Scientist: The target is a tetratricopeptide repeat protein from Thiorhodovibrio: MQESEVKTLVDFDGVLRIAQLELPADDYAMILDADAGAPEAECEFGLWLLENGRETLAVEWLQRAAHAGVADAMQWLGKLYARGEGVEQDEAQATEWIKQAAAHGHPIAQRQVAELGL

The starting nanobody, numbered sequentially like the target, is: QVQLQESGGGLVQAGGSLKLSCTASGLTKTTYTLGWFRQIARKKREFVASISTYFGDTNYLDSVKGRFIISRDDAKNTLYLQMNSLKPEDTAVYYCAAMRLSSNTEDPSNYRYWGQGTQVTVSS

In silico complex, binder last:
Amino acid sequence: MQESEVKTLVDFDGVLRIAQLELPADDYAMILDADAGAPEAECEFGLWLLENGRETLAVEWLQRAAHAGVADAMQWLGKLYARGEGVEQDEAQATEWIKQAAAHGHPIAQRQVAELGL
Amino acid sequence: QVQLQESGGGLVQAGGSLKLSCTASGLTKTTYTLGWFRQIARKKREFVASISTYFGDTNYLDSVKGRFIISRDDAKNTLYLQMNSLKPEDTAVYYCAAMRLSSNTEDPSNYRYWGQGTQVTVSS
């Protein structure tokens, strides 16, 4: 699989970096699953993009996963909006994403909601 | 290829302290979340603490918050758990574990790599 398929999935900078770098087999598999629309893989790919300095693209992929119901992605979006990483800082949006994660059963987000009286 | 090895377990009196270590090999740079779990006989593994490698965010089981401190030394690829004010109910086998970067760090089913465990026994 399918280096050419990976090249099709990410924005231009992401595709070039993947095509020019050797990736562990697990990273290739995760990226292919994200392209296929697997929501948990979309979240994992978003987090991988954060690790590789692609914050704006990471937010896009985390938003895909969050809209597909992945509570982990919602909780991360809350952190990113609170800190202004990959998006302009927005405390109201950060709070809304944390509430959504809690509503989807995320235990860390549920404690955050309880502690903050949301 | 990822291998995790715990050390530092043992017998300690209630109120005492113990520091666990977990040496990791084969982890790629900052792509993993690291955690500690514990297991009392015949029970499911219980989340204790985790640390994210991206923001350095920590998370703790409520009953250990304020008593246990998770930390890491990236240069040594070593995860630590400082356990203070130990209670008999902290007696368990403690496991270190690793998963890809994720925010759902309390679910043991998300952790791909596990150490062999180290026994911690707290006597009254």
């Amino acid at each position: 699989m399918q280096e050419s398929e990976v090249k099709t999935l990410v924005d231009f900078d992401g595709v070039l970096r993947i095509a020019q770098l050797e990736l562990p087999a697990d990273d290739y598999a995760m990226i292919l699953d994200a392209d296929a629309g697997a929501p948990e893989a979309e979240c994992e790919f978003g987090l991988w993009l954060l690790e590789n300095g692609r914050e704006t693209l990471a937010v896009e992929w985390l938003q895909r996963a969050a809209h597909a119901g992945v509570a982990d992605a919602m909780q991360w979006l809350g952190k990113l909006y609170a800190r202004g990483e990959g998006v302009e800082q927005d405390e109201a949006q950060a709070t809304e994403w944390i509430k959504q994660a809690a509503a989807h059963g995320h235990p860390i987000a549920q404690r955050q909601v309880a502690e903050l009286g949301l | 290829q990822v291998q995790l090895q715990e050390s530092g377990g043992g017998l300690v009196q209630a109120g005492g302290s113990l520091k666990l270590s977990c040496t990791a090999s084969g982890l790629t740079k900052t792509t993993y979340t690291l955690g500690w779990f514990r297991q009392i006989a015949r029970k499911k593994r219980e989340f204790v603490a985790s640390i994210s490698t991206y923001f350095g965010d920590t998370n703790y089981l409520d009953s250990v918050k304020g008593r246990f401190i998770i930390s890491r030394d990236d240069a040594k690829n070593t995860l630590y758990l400082q356990m203070n004010s130990l209670k008999p109910e902290d007696t368990a086998v403690y496991y270190c574990a690793a998963m890809r970067l994720s925010s759902n760090t309390e679910d043991p089913s998300n952790y791909r790599y596990w150490g062999q465990g180290t026994q911690v026994t707290v006597s009254s």

How does it sit?

Colleague: All structures and binding outcomes here are computed, and none has been measured. In CDR2, Tyr54 and Phe55 rest against the target's Trp76, while Asp57 pairs with its Lys79 and Arg83. CDR3 stretches from the target's Asp27, past Trp76 and Asp72, to Arg111.

Scientist: What is predicted for binding with Leu101Asp plus Ser103Asn, in CDR3?

Colleague: Decline. Leu101 lies against the target's Leu47, Glu51 and Trp76, and Ser103 hydrogen-bonds to its Asp72 and His106. Aspartate may suit that greasy, partly acidic patch poorly, but the mutant cannot be placed reliably, and neither change is isolated.

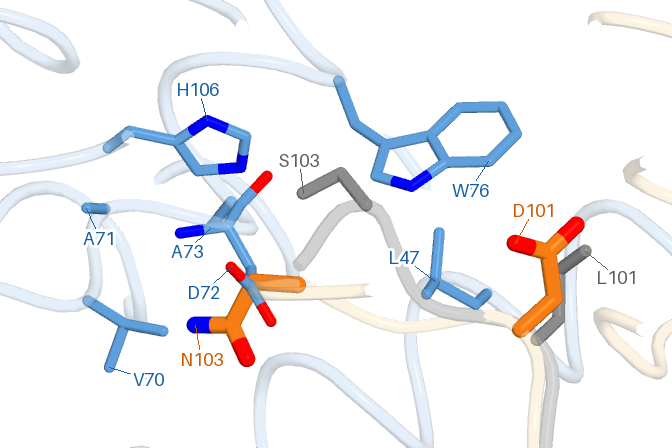
Leu101Asp and Ser103Asn overlaid on the earlier pose near the target's Leu47, Asp72, Trp76 and His106, with old side chains gray, new ones orange and target residues blue. Throughout, dashed lines are the polar contacts of just the one model drawn; the text counts only contacts that most of the models share.

Scientist: Is Asp57Asn a predicted help, a hindrance or neither?

Colleague: A hindrance. Asparagine keeps the size but lacks the charge for salt bridges to the target's Lys79 and Arg83. That probably matters, though the new pose is uncertain.

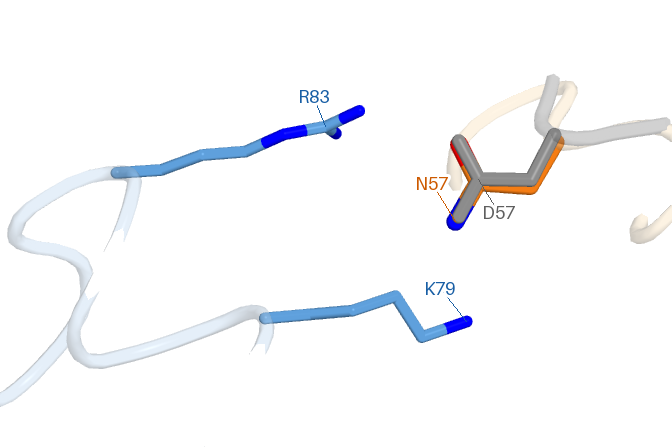
Asp57Asn overlaid on the earlier pose by the target's Lys79 and Arg83.

Scientist: Is Asp57Lys likely to reinforce the interaction?

Colleague: No, likely undermine it. Again there is no dependable pose, but a positive charge would face that same basic pair. Both mutants suggest an acid belongs here.

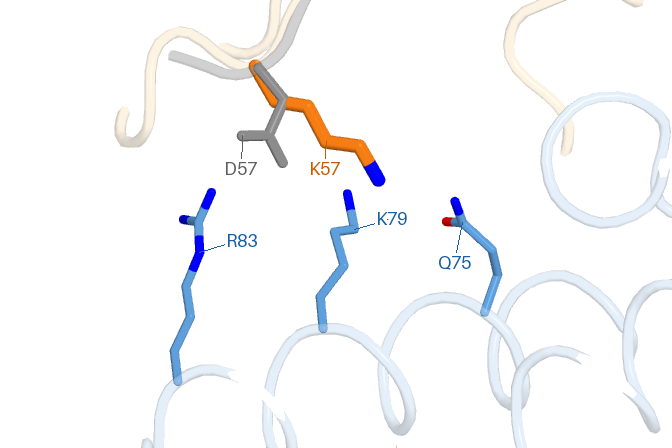
Asp57Lys overlaid on the earlier pose by the target's Lys79 and Arg83.

Scientist: What is the forecast for Phe55Pro?

Colleague: Decline. The phenyl ring touches the target's Trp76, Lys79, Leu80, Arg83 and Glu85. Proline offers less reach and constrains the backbone, although its placement is unresolved.

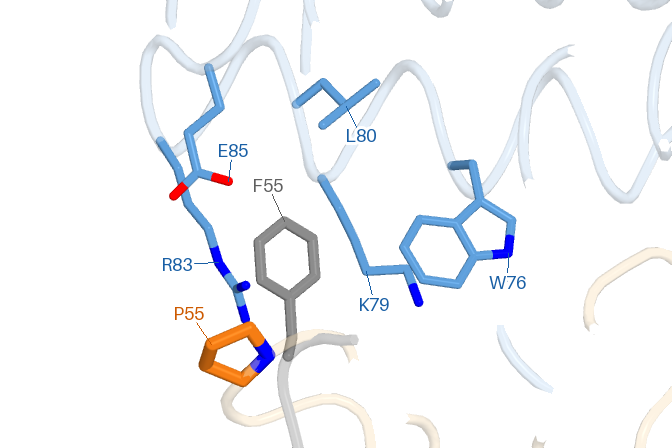
Phe55Pro with the target's Trp76, Lys79, Leu80, Arg83 and Glu85.

Scientist: And the predicted verdict on Phe55Leu?

Colleague: A hindrance, also without a trustworthy pose. Leucine is hydrophobic too, so I infer that this patch favors the broad aromatic face.

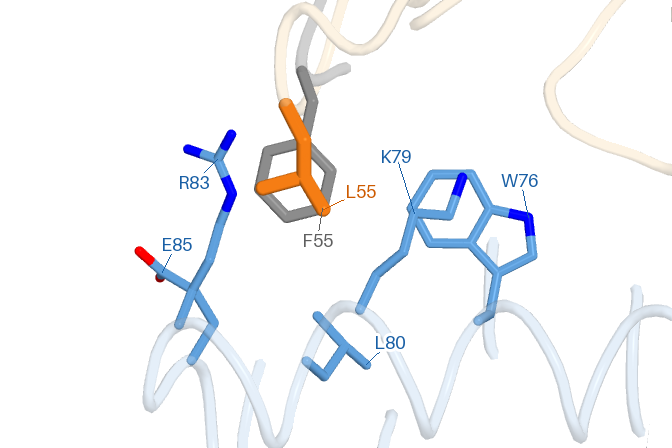
Phe55Leu with the target's Trp76, Lys79, Leu80, Arg83 and Glu85.

Scientist: Is Arg112His, in CDR3, likely to strengthen binding?

Colleague: No, likely leave it much as is. Arginine only grazes the target's Asp26, and histidine finds no lasting partner. The binder's Asn59 also leaves the target's Ile108, at no evident cost.

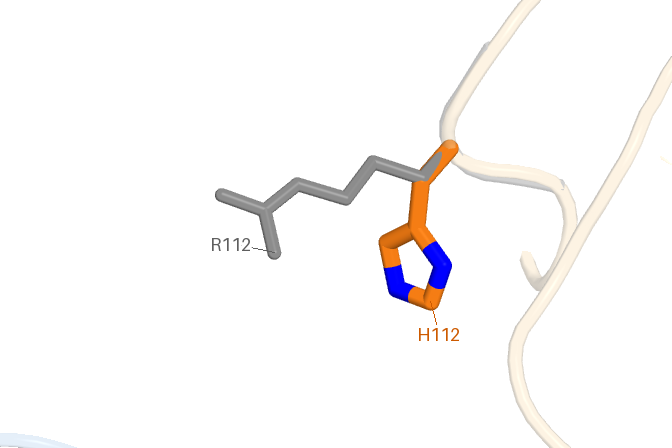
Arg112His with the old binder overlaid on the new pose and no target residue near enough to draw.

Scientist: What effect is expected from Thr53Asn, in CDR2?

Colleague: Essentially none. Threonine has no stable contact to lose, though the mutant's pose is too uncertain to interpret.

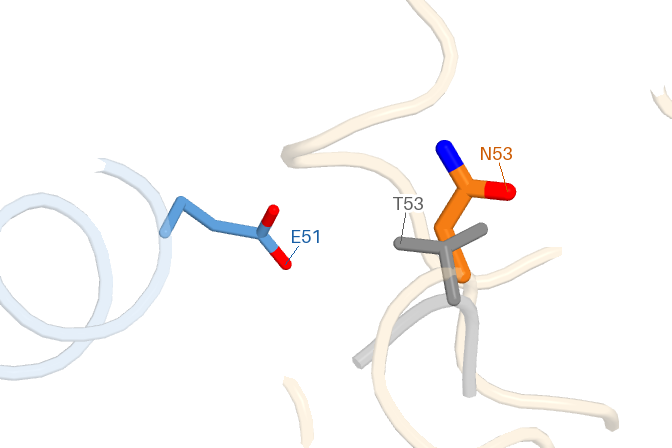
Thr53Asn overlaid on the earlier pose near the target's Glu51.

Scientist: Should Asn104Tyr, in CDR3, help or hinder binding?

Colleague: It is predicted to help, and becomes the working design. Asparagine offers just a backbone hydrogen bond to the target's Asp72, whereas tyrosine lies against Asp72, His106 and Pro107. The binder's Ser103 gains a backbone bond to Asp72. The added packing seems to outweigh losing a framework salt bridge, from Lys65 to the target's Glu115.

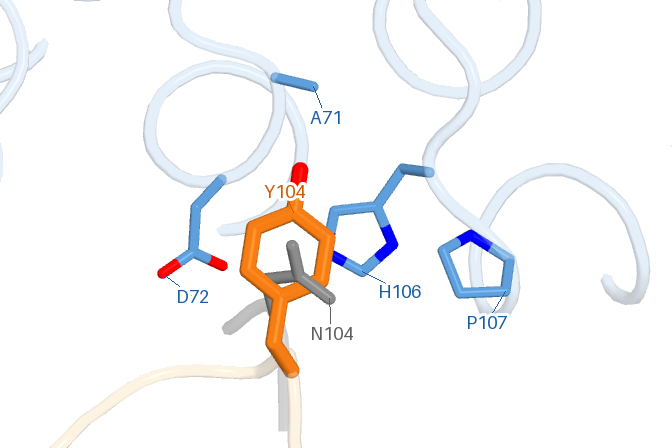
Asn104Tyr against the target's Asp72, His106 and Pro107.

Scientist: Are Tyr54Leu and Leu101Phe together likely to reinforce it?

Colleague: No, likely undermine it. Both original residues touch the target's Trp76, with Tyr54 also on its Leu50 and Leu101 on its Glu51. Moving the ring between positions may spoil the fit, but without a reliable pose or separate mutants I cannot apportion blame.

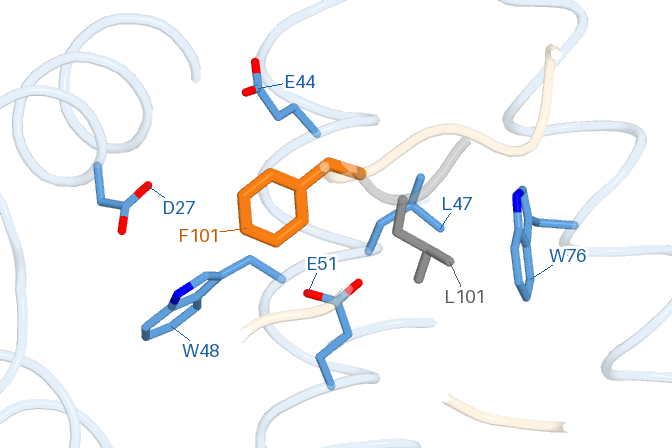
Leu101Phe overlaid on the earlier pose near the target's Leu47, Glu51 and Trp76.

Scientist: Briefly, what is predicted for Ser52Glu, in CDR2?

Colleague: A large improvement, so it joins the working design. Serine hardly reaches the target's Trp76, while the longer glutamate packs there and forms a salt bridge with its Lys79. Elsewhere, the binder's Lys29 pairs with the target's Glu51, Tyr54 hydrogen-bonds to its Glu85, and Tyr104 to its Asp72 backbone. The whole interface appears better seated.

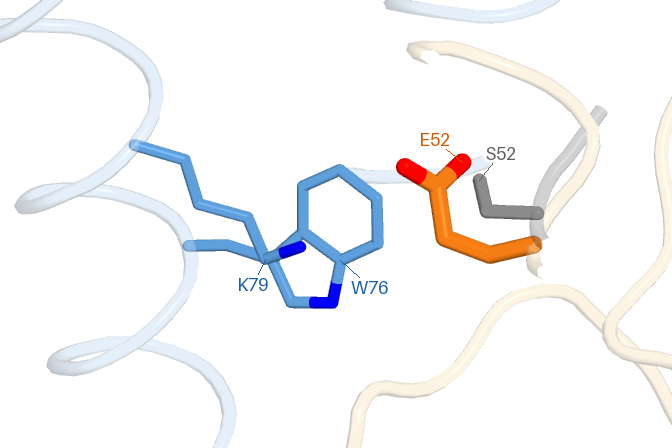
Ser52Glu beside the target's Trp76 and Lys79.

Scientist: What is the computed verdict on Lys29Arg in CDR1 with Thr105Tyr in CDR3?

Colleague: A help, and both carry forward. Arginine keeps lysine's salt bridges to the target's Asp27 and Glu51, adds Glu44, and lies against Trp48; its broad charged tip suits clustered acids. Where threonine skims the target's Ile108, tyrosine packs against it and hydrogen-bonds to Arg111. Neither change can claim the gain alone, and it comes despite the binder's Glu52 losing its bridge to Lys79.

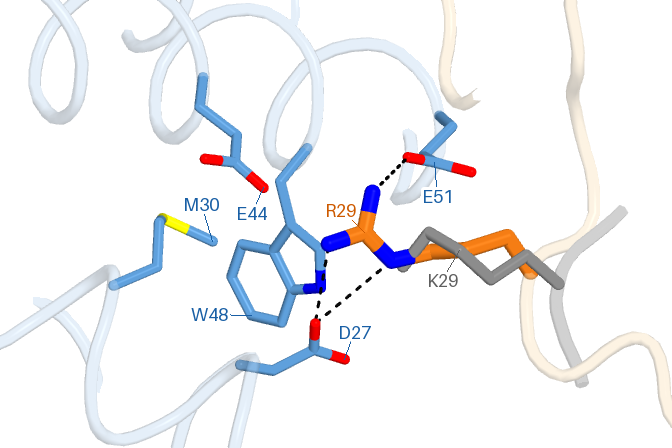
Lys29Arg among the target's Asp27, Glu44, Trp48 and Glu51.

Scientist: Is Glu52Leu likely to tighten binding?

Colleague: No, likely weaken it. Both side chains touch the target's Trp76, and the direct salt bridge is already absent. The acid may still complement the nearby Lys79. The mutant also loses the contacts of Phe55 with the target's Glu85 and Arg100 with its Asp27, despite new packing elsewhere.

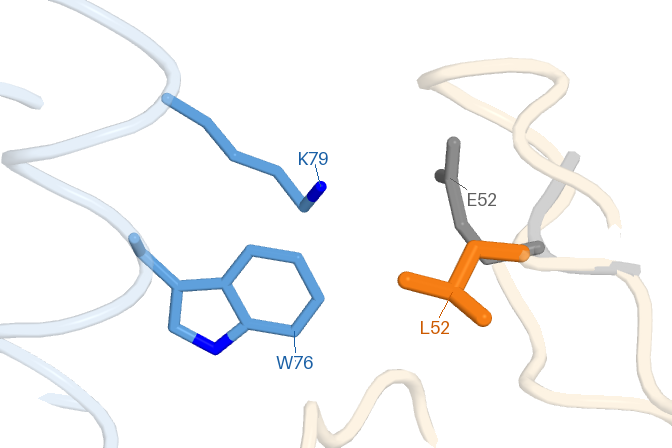
Glu52Leu beside the target's Trp76 and Lys79.

Scientist: What is the short forecast for Thr31Val, in CDR1, with Phe55Gly?

Colleague: A steep decline. Valine lacks the hydroxyl for threonine's hydrogen bond to the target's Glu51, and glycine removes the ring from its Trp76 and Leu80. Neither keeps a stable contact, the nanobody shifts, and its Arg29 leaves Glu44 and Trp48. This fits the earlier Phe55 mutants, but the cost of Thr31Val alone is unknown.

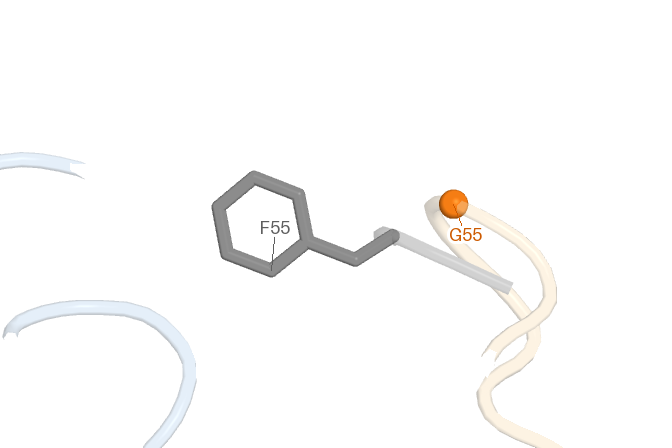
Phe55Gly with the old binder overlaid on the new pose and no target residue near enough to draw.

Scientist: Is Ser103Gly an expected help or hindrance?

Colleague: Neither, really. Glycine gives up serine's other contacts with the target's Asp72, Gln75 and His106, but keeps the backbone bond to Asp72. The hydroxyl seems dispensable.

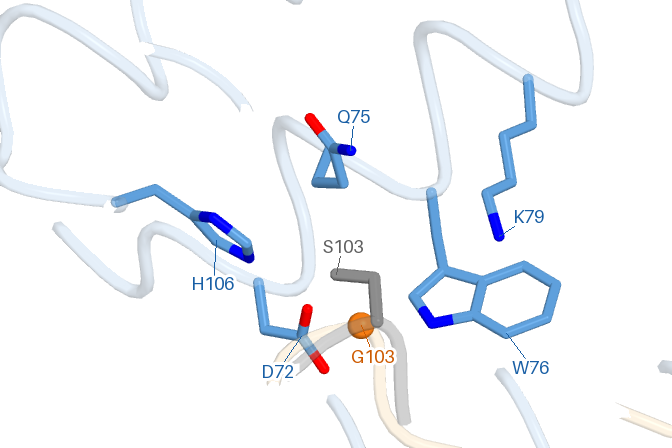
Ser103Gly near the target's Asp72, Gln75 and His106.

Scientist: Is Ser103Arg likely to reinforce the interaction?

Colleague: No, likely undermine it severely. Arginine abandons the target's Asp72 and His106 for a salt bridge with Glu44, which the binder's Arg29 and Arg100 then lose. Thr31 loses its bond to the target's Glu51 too. Since glycine is tolerated, I suspect this position needs to stay small.

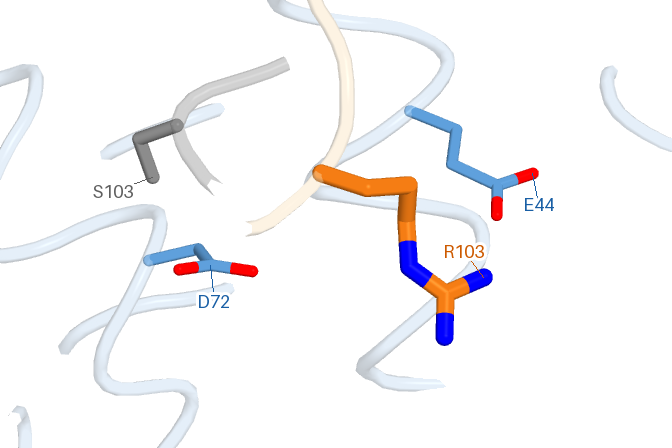
Ser103Arg with the old binder overlaid on the new pose, by the target's Glu44 and Asp72.

Scientist: The predicted effect of Arg112Ile?

Colleague: Negligible. Like histidine, isoleucine drops only the glancing contact with the target's Asp26, so this position appears peripheral.

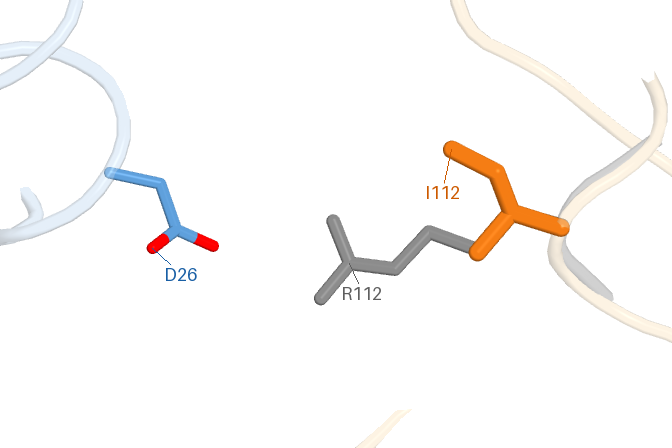
Arg112Ile near the target's Asp26.

Scientist: And the predicted verdict on Leu101Lys?

Colleague: A hindrance. Lysine retains leucine's contact with the target's Trp76, reaches its Leu47 and pairs with its Glu51. However, the binder's Glu52 ends up near that same acid, and Arg29 loses its Glu44 bridge and Trp48 packing. The new bridge seems to come at the expense of a better network.

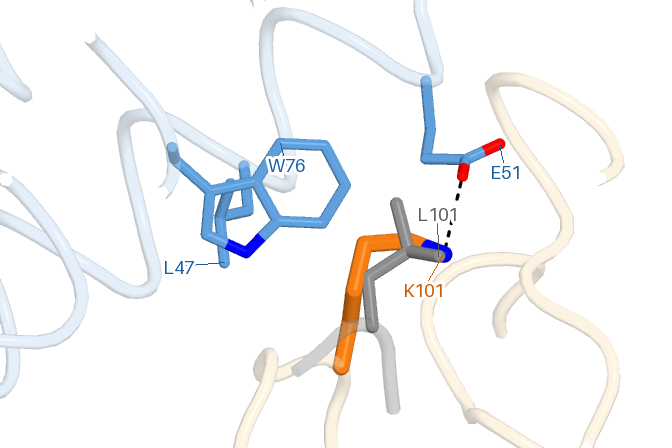
Leu101Lys among the target's Leu47, Glu51 and Trp76.

Scientist: Where does that leave the design?

Colleague: The best carries Lys29Arg, Ser52Glu, Asn104Tyr and Thr105Tyr. It has a confidently modelled interface and is predicted to bind far better than the start: QVQLQESGGGLVQAGGSLKLSCTASGLTRTTYTLGWFRQIARKKREFVASIETYFGDTNYLDSVKGRFIISRDDAKNTLYLQMNSLKPEDTAVYYCAAMRLSSYYEDPSNYRYWGQGTQVTVSS

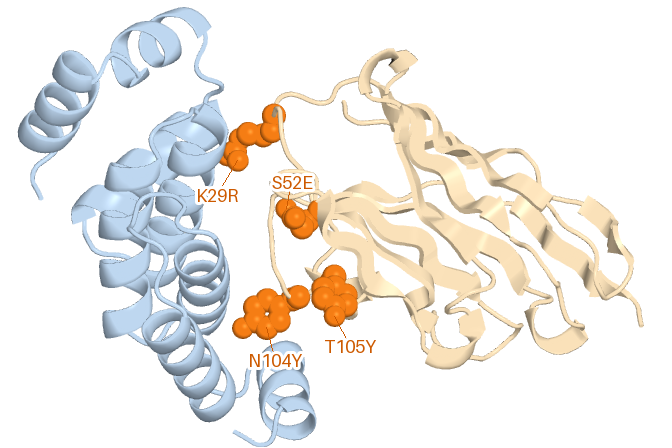
The final complex, with the target pale blue, the binder pale orange and side chains that differ from the start as orange spheres.

Scientist: What does this target want from a binder?

Colleague: The predictions favor matching each patch. Around the target's Trp76, Lys79 and Arg83, that means an aromatic Phe55 and acids at binder positions 52 and 57, with Tyr54 and Leu101 retained. The target's Asp27, Glu44 and Glu51 are met by Arg29, Arg100 and the hydroxyl of Thr31. Its stretch from His106 to Arg111 suits Tyr104 and probably Tyr105, with the binder's Glu106 supplying a salt bridge. Position 103 is best kept small, while 112 is permissive.

The predictions disfavor shrinking Phe55, removing either acid at 52 or 57, and adding positive charges at 101 or 103 that disturb existing salt bridges.